# Antibody Fv mutations against a Bacillales HIRAN domain-containing protein

A histidine in a loop is the landmark of this site on a HIRAN domain-containing protein from Bacillales. In the starting antibody Fv, both heavy and light chains gather around it.

Target sequence: MYSNGDRISEDNHFNDHIQHQVPVRIYLEKNHRDIGYVERVTHSFIKVNSTYYNRGLYTFVSRPGY

Starting Fv: VH: EVQLLESGGGLVQPGGSLRLSCAASGFTANSPMSSWVRQAPGKGLEWVSAIHTHGGNKYYADSVKGRFTISRDNSKNTLYLQMNSLRAEDTAVYYCAKDSISTGSNTFWGQGTLVTVSS VL: DIVMTQSPDSLAVSLGERATINCKSSQSLPVNSNNLYFVAWYQQKPGQPPKLLIYWSSTRESGVPDRFSGSGSGTDFTLTISSLQAEDVAVYYCQQALDLPLTFGQGTKVEIK

Structure prediction before any mutation:
């Protein structure tokens, strides 16, 4: 499964986070921007907390047990 | 200045193969996804395939899945489309396109390369 | 799949007059954090590749004249050319930019009347 701090970038990994209700932490460069559950995965965007984050700009980090 | 140049098109018989290339230069904008979009003569635009600039995510239209393979070589800034088991309905101009972070849409387009599949 | 349906298929407009192109999605489209829809509009002149005109449903791409505007919500989107110029003769395509397959409308040919 995923460890705390694992970087998530692949579709199957994001879909696993939806299925298992594991939150992600979202960064722009090194700055924390959000934390929440993945609601939707598209080819260009990850929806978290009702916001579509461009997956080519933001970094997503697994936070199991948050 | 961003430039995209496709190559590798040509005339091929049904069942044949071609490999398209798209050379990119001048990129200073973040472009997380590259695509192939085709246009049959006198017809509209059809998305064919896409690949992320980083990572393993690749995507295909149902009409080409299993026959076409998209790939990239980031060290050469080059996008590829391997087309196998070609059919007459694959006849089209094939464009390479790249998105940008700011637009979320295909901002950059090449001039296209013609693929003709004819017996 | 999200189907994008344009109307009309072709449109003849006198120079200086308004051209209106409609695009309807088969599903209601969501908005981004700025309440803008995942819709793009492209212009394609004969023998040329498509050129991005409008993204986020209503935002003009750099270098696109003010006479081009996008609007709409939900399933119904519109490209308007407020005062048609000779260089605007082209085929126009809408596209949903949310999900794969990235689907285009069938195109609208705009001509001078």
């Amino acid at each position: 499964m995923y460890s705390n701090g694992d970087r998530i970038s692949e579709d199957n990994h994001f879909n696993d986070h939806i299925q298992h209700q594991v939150p992600v932490r979202i960064y722009l460069e090194k700055n924390h921007r959000d934390i929440g559950y993945v609601e939707r995965v598209t080819h260009s965007f990850i929806k978290v907390n009702s916001t579509y984050y461009n997956r080519g700009l933001y970094t997503f980090v697994s936070r199991p047990g948050y | 200045e961003v430039q995209l140049l496709e190559s590798g098109g040509g005339l091929v018989q049904p069942g044949g193969s071609l490999r398209l290339s798209c050379a990119a230069s001048g990129f200073t904008a973040n472009s997380p996804m590259s695509s192939w979009v085709r246009q049959a003569p006198g017809k509209g635009l059809e998305w064919v395939s896409a690949i992320h600039t980083h990572g393993g995510n690749k995507y295909y239209a149902d009409s080409v899945k299993g026959r076409f393979t998209i790939s990239r070589d980031n060290s050469k800034n080059t996008l590829y489309l391997q087309m196998n088991s070609l059919r007459a309905e694959d006849t089209a101009v094939y464009y390479c396109a790249k998105d940008s972070i700011s637009t979320g849409s295909n901002t950059f387009w090449g001039q296209g390369t013609l693929v003709t599949v004819s017996s | 799949d999200i189907v994008m349906t344009q109307s009309p298929d072709s449109l003849a407009v006198s120079l200086g007059e308004r051209a209106t192109i409609n695009c309807k999605s088969s599903q209601s489209l969501p908005v981004n954090s700025n309440n803008l829809y995942f819709v793009a509009w492209y212009q394609q002149k004969p023998g040329q590749p498509p050129k991005l005109l409008i993204y986020w449903s209503s935002t003009r791409e750099s270098g696109v004249p003010d006479r081009f505007s996008g609007s709409g919500s939900g399933t119904d989107f519109t490209l308007t050319i407020s005062s048609l110029q000779a260089e605007d003769v082209a085929v126009y395509y809408c596209q949903q930019a949310l999900d794969l397959p990235l689907t285009f409308g069938q195109g609208t040919k705009v001509e001078i009347k």

All structures and binding effects here are computed predictions and should not be taken as measurements. Antibody residues carry H: (heavy) or L: (light) and are numbered sequentially along each chain; unprefixed residues belong to the target.

That histidine is His43. To one side, CDR-H2 meets the Ser9–Asp11 stretch; to the other, the light chain covers Phe45 and Tyr52. Each mutant is built on the working design, the best so far, and compared with it.

## 1. H:N57Y/L:D99T

The H:N57Y/L:D99T mutant looks like a large step backward in the prediction. In CDR-H2, H:Asn57 hydrogen-bonds to the Ser9 and Asp11 backbone, while L:Asp99 in CDR-L3 forms a salt bridge with Arg40. Tyrosine replaces a compact amide and threonine removes the charge. No reliable pose emerges, and either mutation could be responsible.

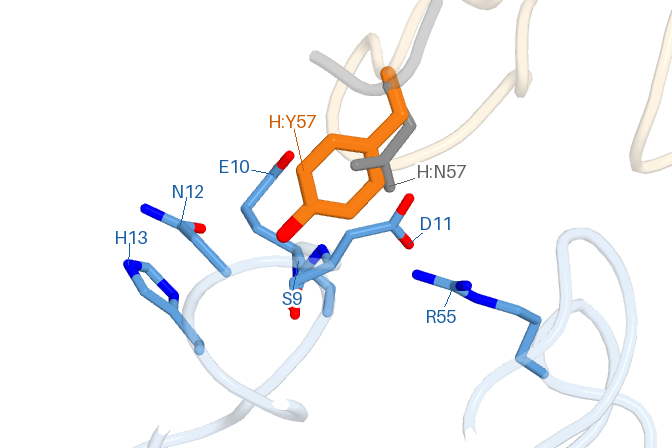
H:N57Y overlaid on the earlier pose near Ser9, Glu10 and Asp11, with the old side chain gray, the new one orange and target residues blue. Each close-up shows one of several predicted models, with close polar atoms joined by dashes; the description keeps to bonds found in a majority of the models.

## 2. H:N30R/H:Y59R

Summary for H:N30R/H:Y59R: a major predicted setback. H:Asn30 in CDR-H1 only grazes Gly56, but H:Tyr59 in CDR-H2 hydrogen-bonds to Asp11 and packs against it and His43. Arginine might pair with Asp11, yet it cannot reproduce an aromatic ring's packing. The model finds no dependable placement for the pair.

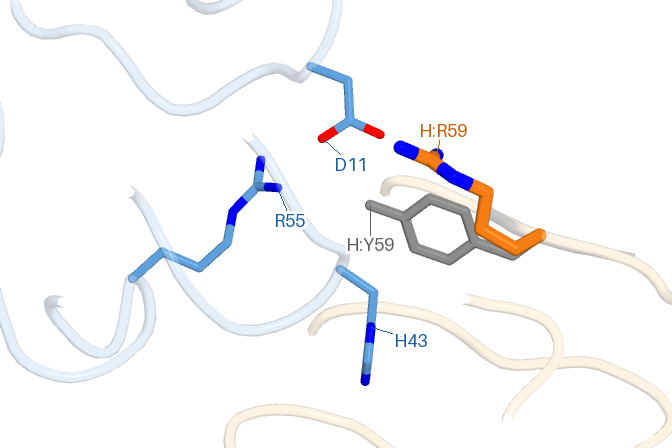
H:Y59R overlaid on the earlier pose beside Asp11, His43 and Arg55.

## 3. H:Y59W/L:L98Q

Modelled with the target, H:Y59W/L:L98Q is seemingly a much weaker binder. Tryptophan lacks the hydroxyl that H:Tyr59 offers Asp11, and glutamine puts a polar group where L:Leu98 of CDR-L3 rests on Tyr52. Either could explain why the pose becomes uncertain.

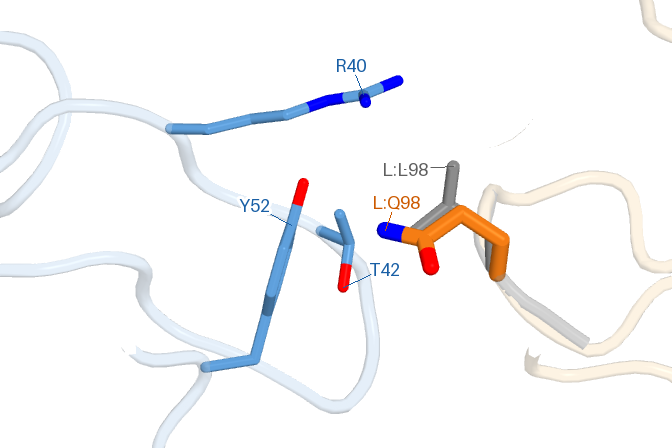
L:L98Q overlaid on the earlier pose near Arg40, Thr42 and Tyr52.

## 4. H:I101T

H:I101T looks like an improvement in predicted binding and becomes the working design. In CDR-H3, isoleucine lies against Gly56 and Leu57; the smaller, polar threonine lies against Asn54 and Leu57. Elsewhere, H:Asn30 gains a hydrogen bond to the Gly56 backbone, and H:Asn57 bonds to Glu10 and packs on Asp11. The benefit may come from this resettling more than from threonine's own contacts.

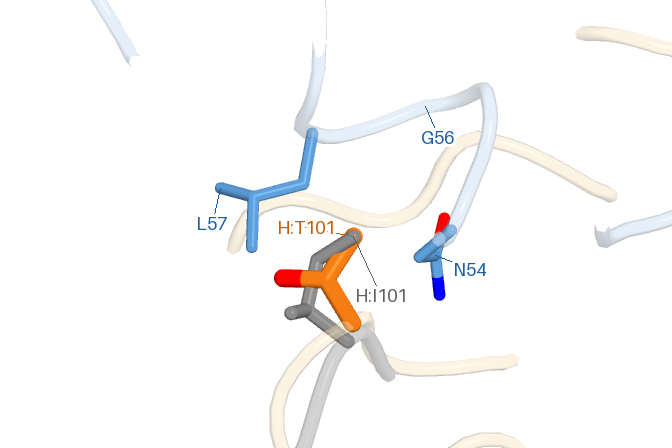
H:I101T beside Asn54, Gly56 and Leu57.

## 5. H:N30D/L:F38M

Summary for H:N30D/L:F38M: a predicted setback. Aspartate cannot donate H:Asn30's hydrogen bond to the Gly56 backbone, and that contact fades. In CDR-L1, methionine still reaches Phe45 and Tyr52, though without an aromatic ring. L:Ser33 gains a backbone bond to Tyr52, but H:Thr101 loses its packing on Asn54 and Leu57. Neither mutation can be singled out.

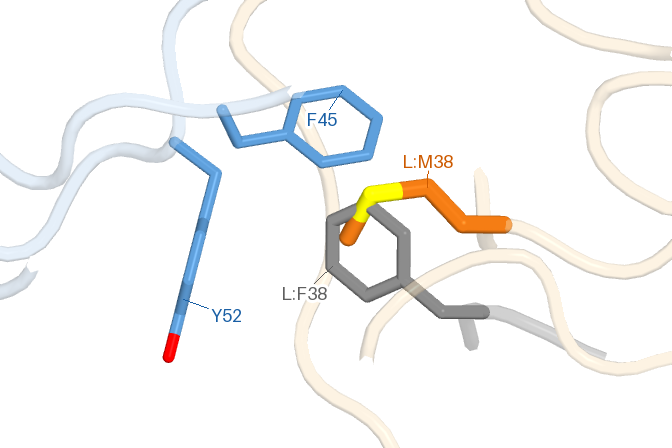
L:F38M against Phe45 and Tyr52.

## 6. L:P30S

The modelled L:P30S variant appears to bind far more weakly. L:Pro30 in CDR-L1 packs against Tyr52, and with serine there is no trustworthy pose. Proline probably supplies both a nonpolar face for the aromatic ring and stiffness for the loop, while serine offers neither.

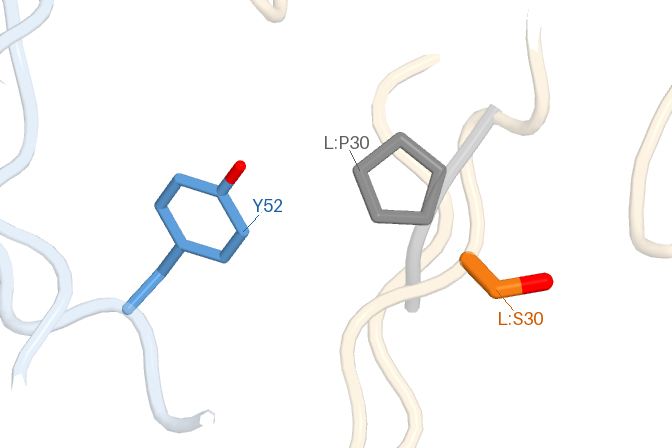
L:P30S overlaid on the earlier pose next to Tyr52.

## 7. H:G104T/L:L100D

H:G104T/L:L100D looks like a large predicted improvement, and both mutations are carried forward. H:Gly104 in CDR-H3 has no stable contact, whereas threonine reaches Phe45. In CDR-L3, aspartate keeps L:Leu100's packing on His43 and adds a hydrogen bond, a natural pairing of carboxylate and imidazole.

Framework residue H:Trp47 now touches His43, and L:Leu98 packs on Thr42. H:Thr101 trades its packing on Asn54 for a backbone hydrogen bond, while the H:Asn30–Gly56 and H:Asn57–Glu10 bonds disappear. The credit belongs to the pair.

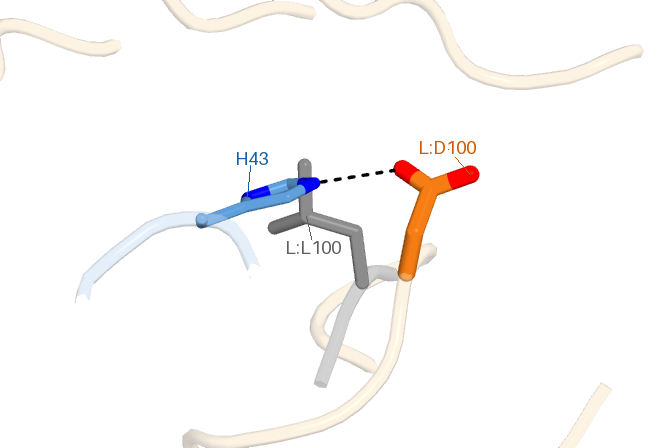
L:L100D beside His43.

## 8. L:V31T/L:L98I

Summary for L:V31T/L:L98I: a predicted improvement, so both join the working design. L:Thr31 in CDR-L1 only brushes Tyr52, as valine does. L:Ile98 covers Thr42, Phe45 and Tyr52, just like leucine. The contacts do not explain the gain.

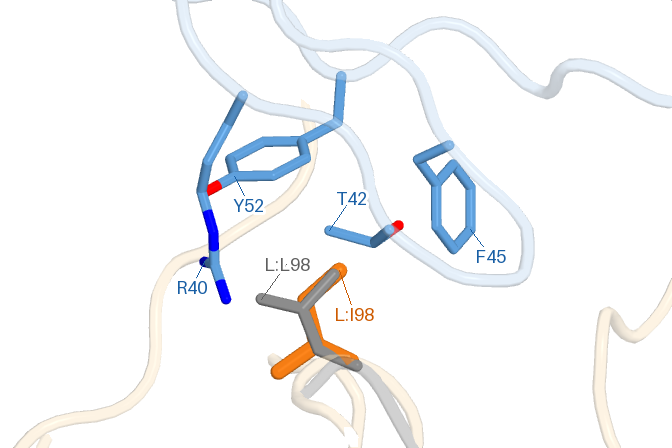
L:L98I among Arg40, Thr42, Phe45 and Tyr52.

## 9. H:G55T

In the model, H:G55T is seemingly a much weaker binder. H:Gly55 barely reaches Glu10, yet threonine leaves the complex without a credible pose. This CDR-H2 position may need a backbone conformation that glycine adopts easily and a β-branched residue resists.

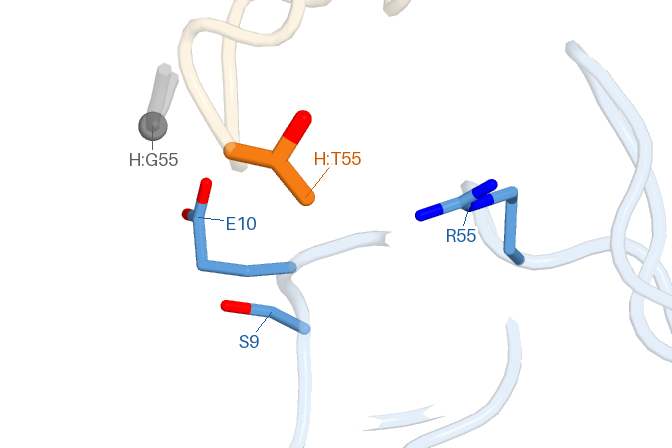
H:G55T overlaid on the earlier pose near Ser9, Glu10 and Arg55.

## 10. L:F38M/L:I98L

The L:F38M/L:I98L mutant is predicted to be a big step backward. Both positions keep their partners, including Phe45 and Tyr52. H:Thr104 picks up Ser44, while H:Asn57 loses its bond to the Ser9 backbone. L:F38M also features in mutant 5, hinting that a flexible chain fits this aromatic patch less well than a ring, though it is never tested alone.

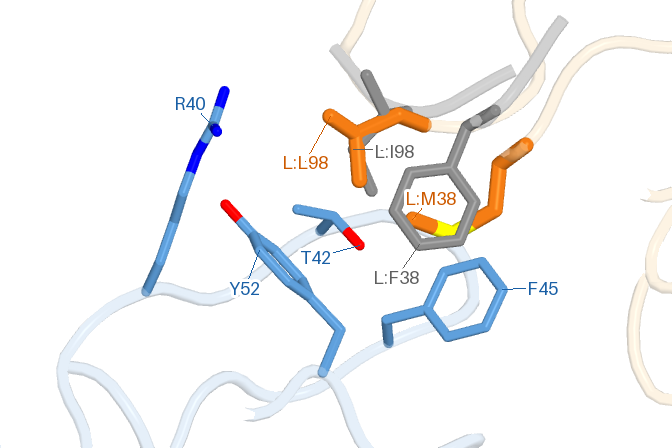
L:F38M and L:I98L beside Arg40, Thr42, Phe45 and Tyr52.

## 11. L:S33D

Summary for L:S33D: a setback in predicted binding. L:Ser33 in CDR-L1 has no lasting contact, and aspartate adds a hydrogen bond to Thr51. The bond may not repay the cost of pulling water from a charged group; the contacts alone show no loss.

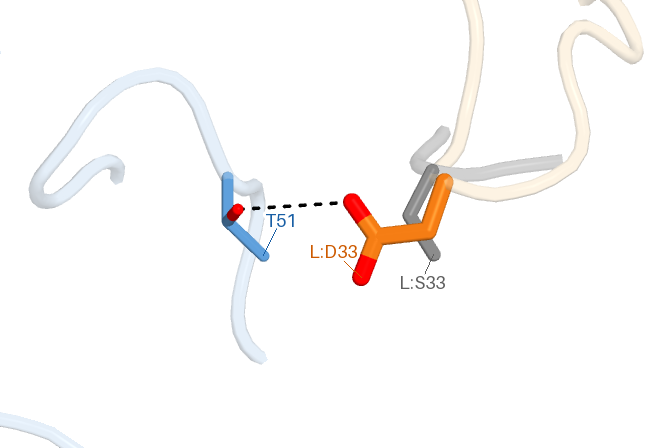
L:S33D next to Thr51.

## 12. H:D99S/L:I98L

Modelled in the complex, H:D99S/L:I98L appears far weaker and has no convincing pose. H:Asp99 in CDR-H3 only skims Ser44, so any role is probably in supporting its own loop. Leucine at L:98 is compatible with a defined pose in earlier designs, which casts suspicion on the serine without isolating it.

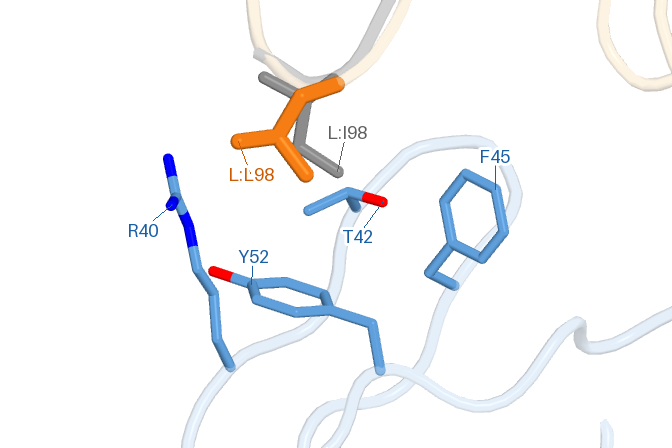
L:I98L near Arg40, Thr42, Phe45 and Tyr52.

## 13. H:H52L/H:G55T

H:H52L/H:G55T looks like a large step backward in the model. In CDR-H2, leucine keeps H:His52's packing on Arg55 but cannot hydrogen-bond to the His43 backbone. H:Thr55 touches Ser9. New contacts form with Thr42, Gly56 and Leu57, but H:Met33 leaves His43, and the H:Gly56–Glu10 and H:Asn57–Asp11 bonds break. Since H:G55T is damaging alone, the cost of H:H52L is unclear.

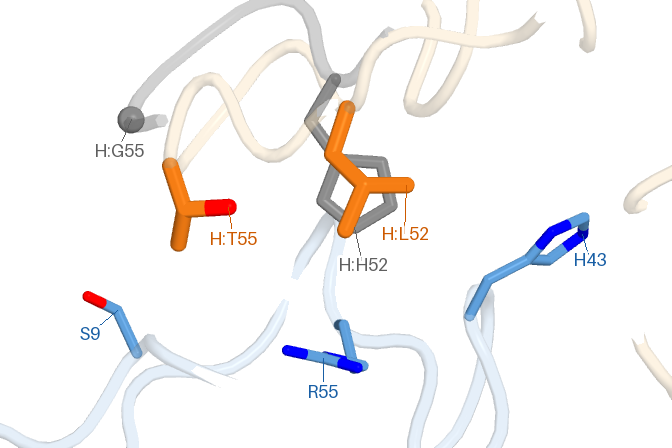
H:H52L and H:G55T near Ser9, His43 and Arg55, with the old binder overlaid on the new pose.

## 14. H:M33N

Summary for H:M33N: a severe predicted setback. In CDR-H1, asparagine still touches His43 and adds a hydrogen bond to Ser44. However, H:Trp47 loses His43 and H:Asn57 loses its Ser9 bond. Methionine's longer, nonpolar side chain probably seats the histidine better.

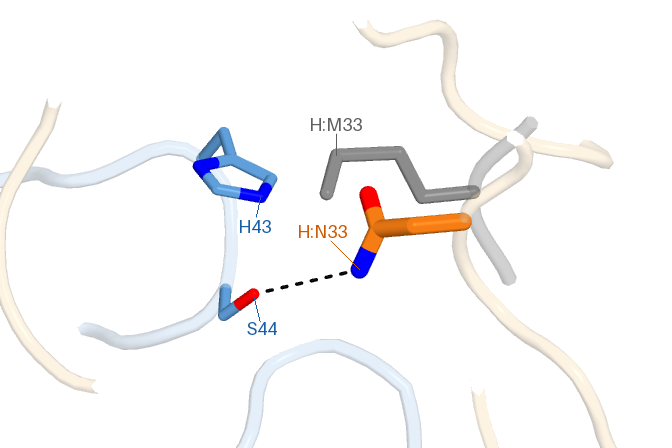
H:M33N beside His43 and Ser44.

## 15. H:T101I

As modelled, the H:T101I reversion seems no different as a binder, and threonine stays. Both residues make a backbone hydrogen bond to Asn54 and pack against Gly56 and Leu57. The advantage seen in mutant 4 apparently depends on the surrounding design.

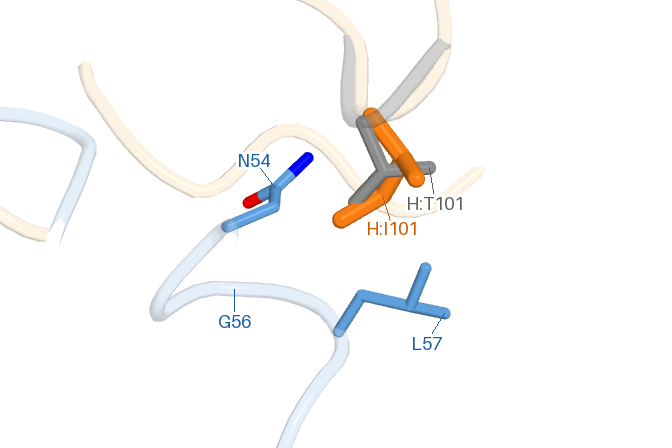
H:T101I beside Asn54, Gly56 and Leu57.

## 16. H:T104V/L:L102F

The H:T104V/L:L102F mutant looks much worse in the prediction, with no settled pose. Valine keeps the shape of H:Thr104, which rests on Phe45, but drops its hydroxyl. Phenylalanine adds bulk where L:Leu102 of CDR-L3 meets His43. Crowding around the histidine is plausible, though the effects cannot be separated.

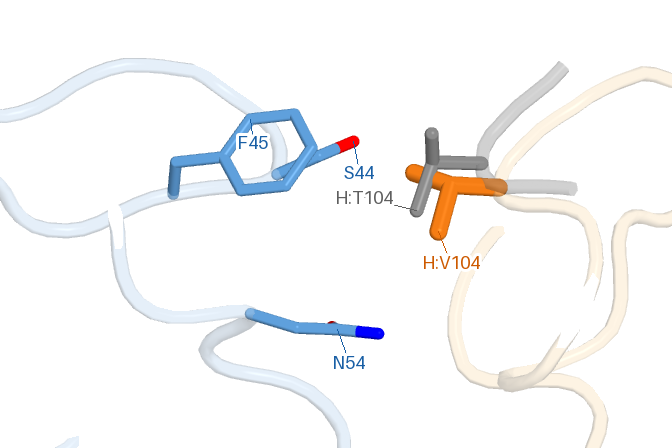
H:T104V near Ser44, Phe45 and Asn54.

## 17. L:A97Y/L:I98L

Summary for L:A97Y/L:I98L: a neutral change in predicted binding, and it is not kept. In CDR-L3, tyrosine packs on Phe45, which alanine hardly reaches. Leucine adds Arg40 to its neighbours, and L:Trp56 in CDR-L2 regains Phe45. The extra packing may offset a cost from leucine, or neither mutation may matter much.

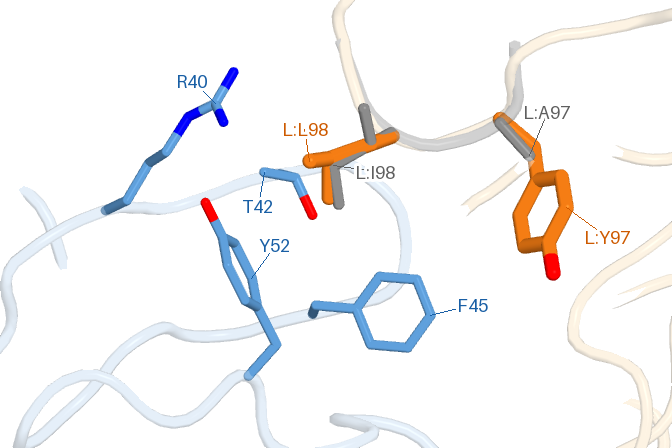
L:A97Y and L:I98L beside Arg40, Thr42, Phe45 and Tyr52.

## 18. H:G56E

The modelled H:G56E variant seems to bind about equally well, and glycine stays. This CDR-H2 position hydrogen-bonds to Glu10 through its backbone, which glutamate preserves, probably explaining the tolerance. H:Asn57 loses its Ser9 bond with no evident net penalty.

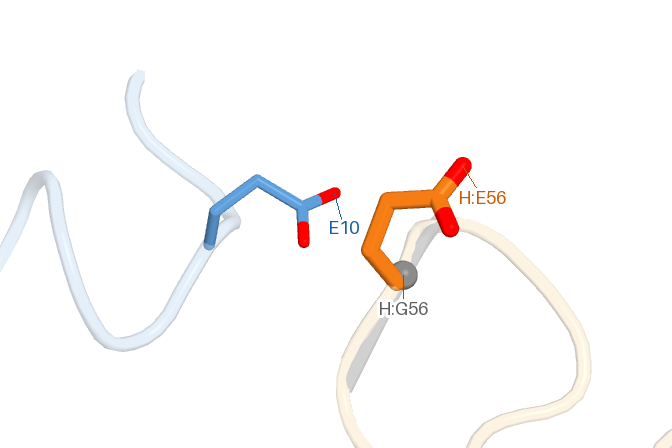
H:G56E next to Glu10.

## What this target wants

The best design is mutant 8, carrying H:I101T/H:G104T/L:V31T/L:L98I/L:L100D. It is predicted to bind far better than the starting Fv, with a confidently modelled interface.

Final Fv: VH: EVQLLESGGGLVQPGGSLRLSCAASGFTANSPMSSWVRQAPGKGLEWVSAIHTHGGNKYYADSVKGRFTISRDNSKNTLYLQMNSLRAEDTAVYYCAKDSTSTTSNTFWGQGTLVTVSS VL: DIVMTQSPDSLAVSLGERATINCKSSQSLPTNSNNLYFVAWYQQKPGQPPKLLIYWSSTRESGVPDRFSGSGSGTDFTLTISSLQAEDVAVYYCQQAIDDPLTFGQGTKVEIK

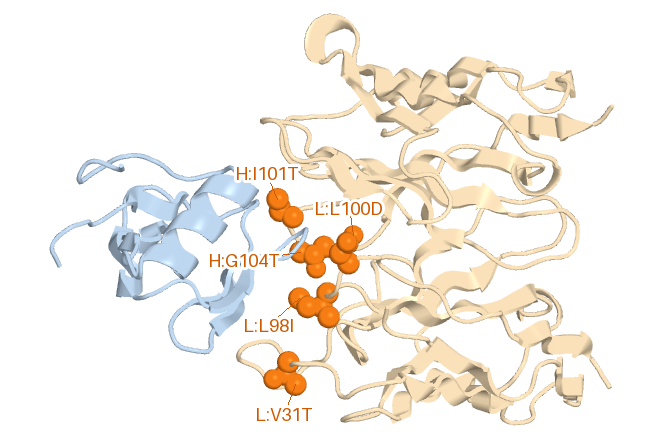
The final complex, with the target pale blue, the binder pale orange and side chains that differ from the start as orange spheres.

The predictions favor enclosing His43 with nonpolar and aromatic side chains (H:Met33, H:Trp47, H:Tyr59 and L:Leu102), plus hydrogen bonds from L:Asp100 to the residue and H:His52 to its backbone. For Phe45 and Tyr52, they favor rings and compact, branched side chains: L:Pro30, L:Phe38, L:Ile98 and H:Thr104.

At the edges, the favored design keeps H:Asn57's amide against the Ser9 and Asp11 backbone, H:Tyr59's hydroxyl at Asp11, and L:Asp99's charge opposite Arg40. Many of these preferences rest on paired mutations. H:101 accepts threonine or isoleucine in the final setting, and H:56 accepts glycine or glutamate.

The clearest things to avoid, each unfavorable alone in the model, are serine at L:30, threonine at H:55, asparagine at H:33 and aspartate at L:33. The last two show that an added hydrogen bond does not ensure better predicted binding.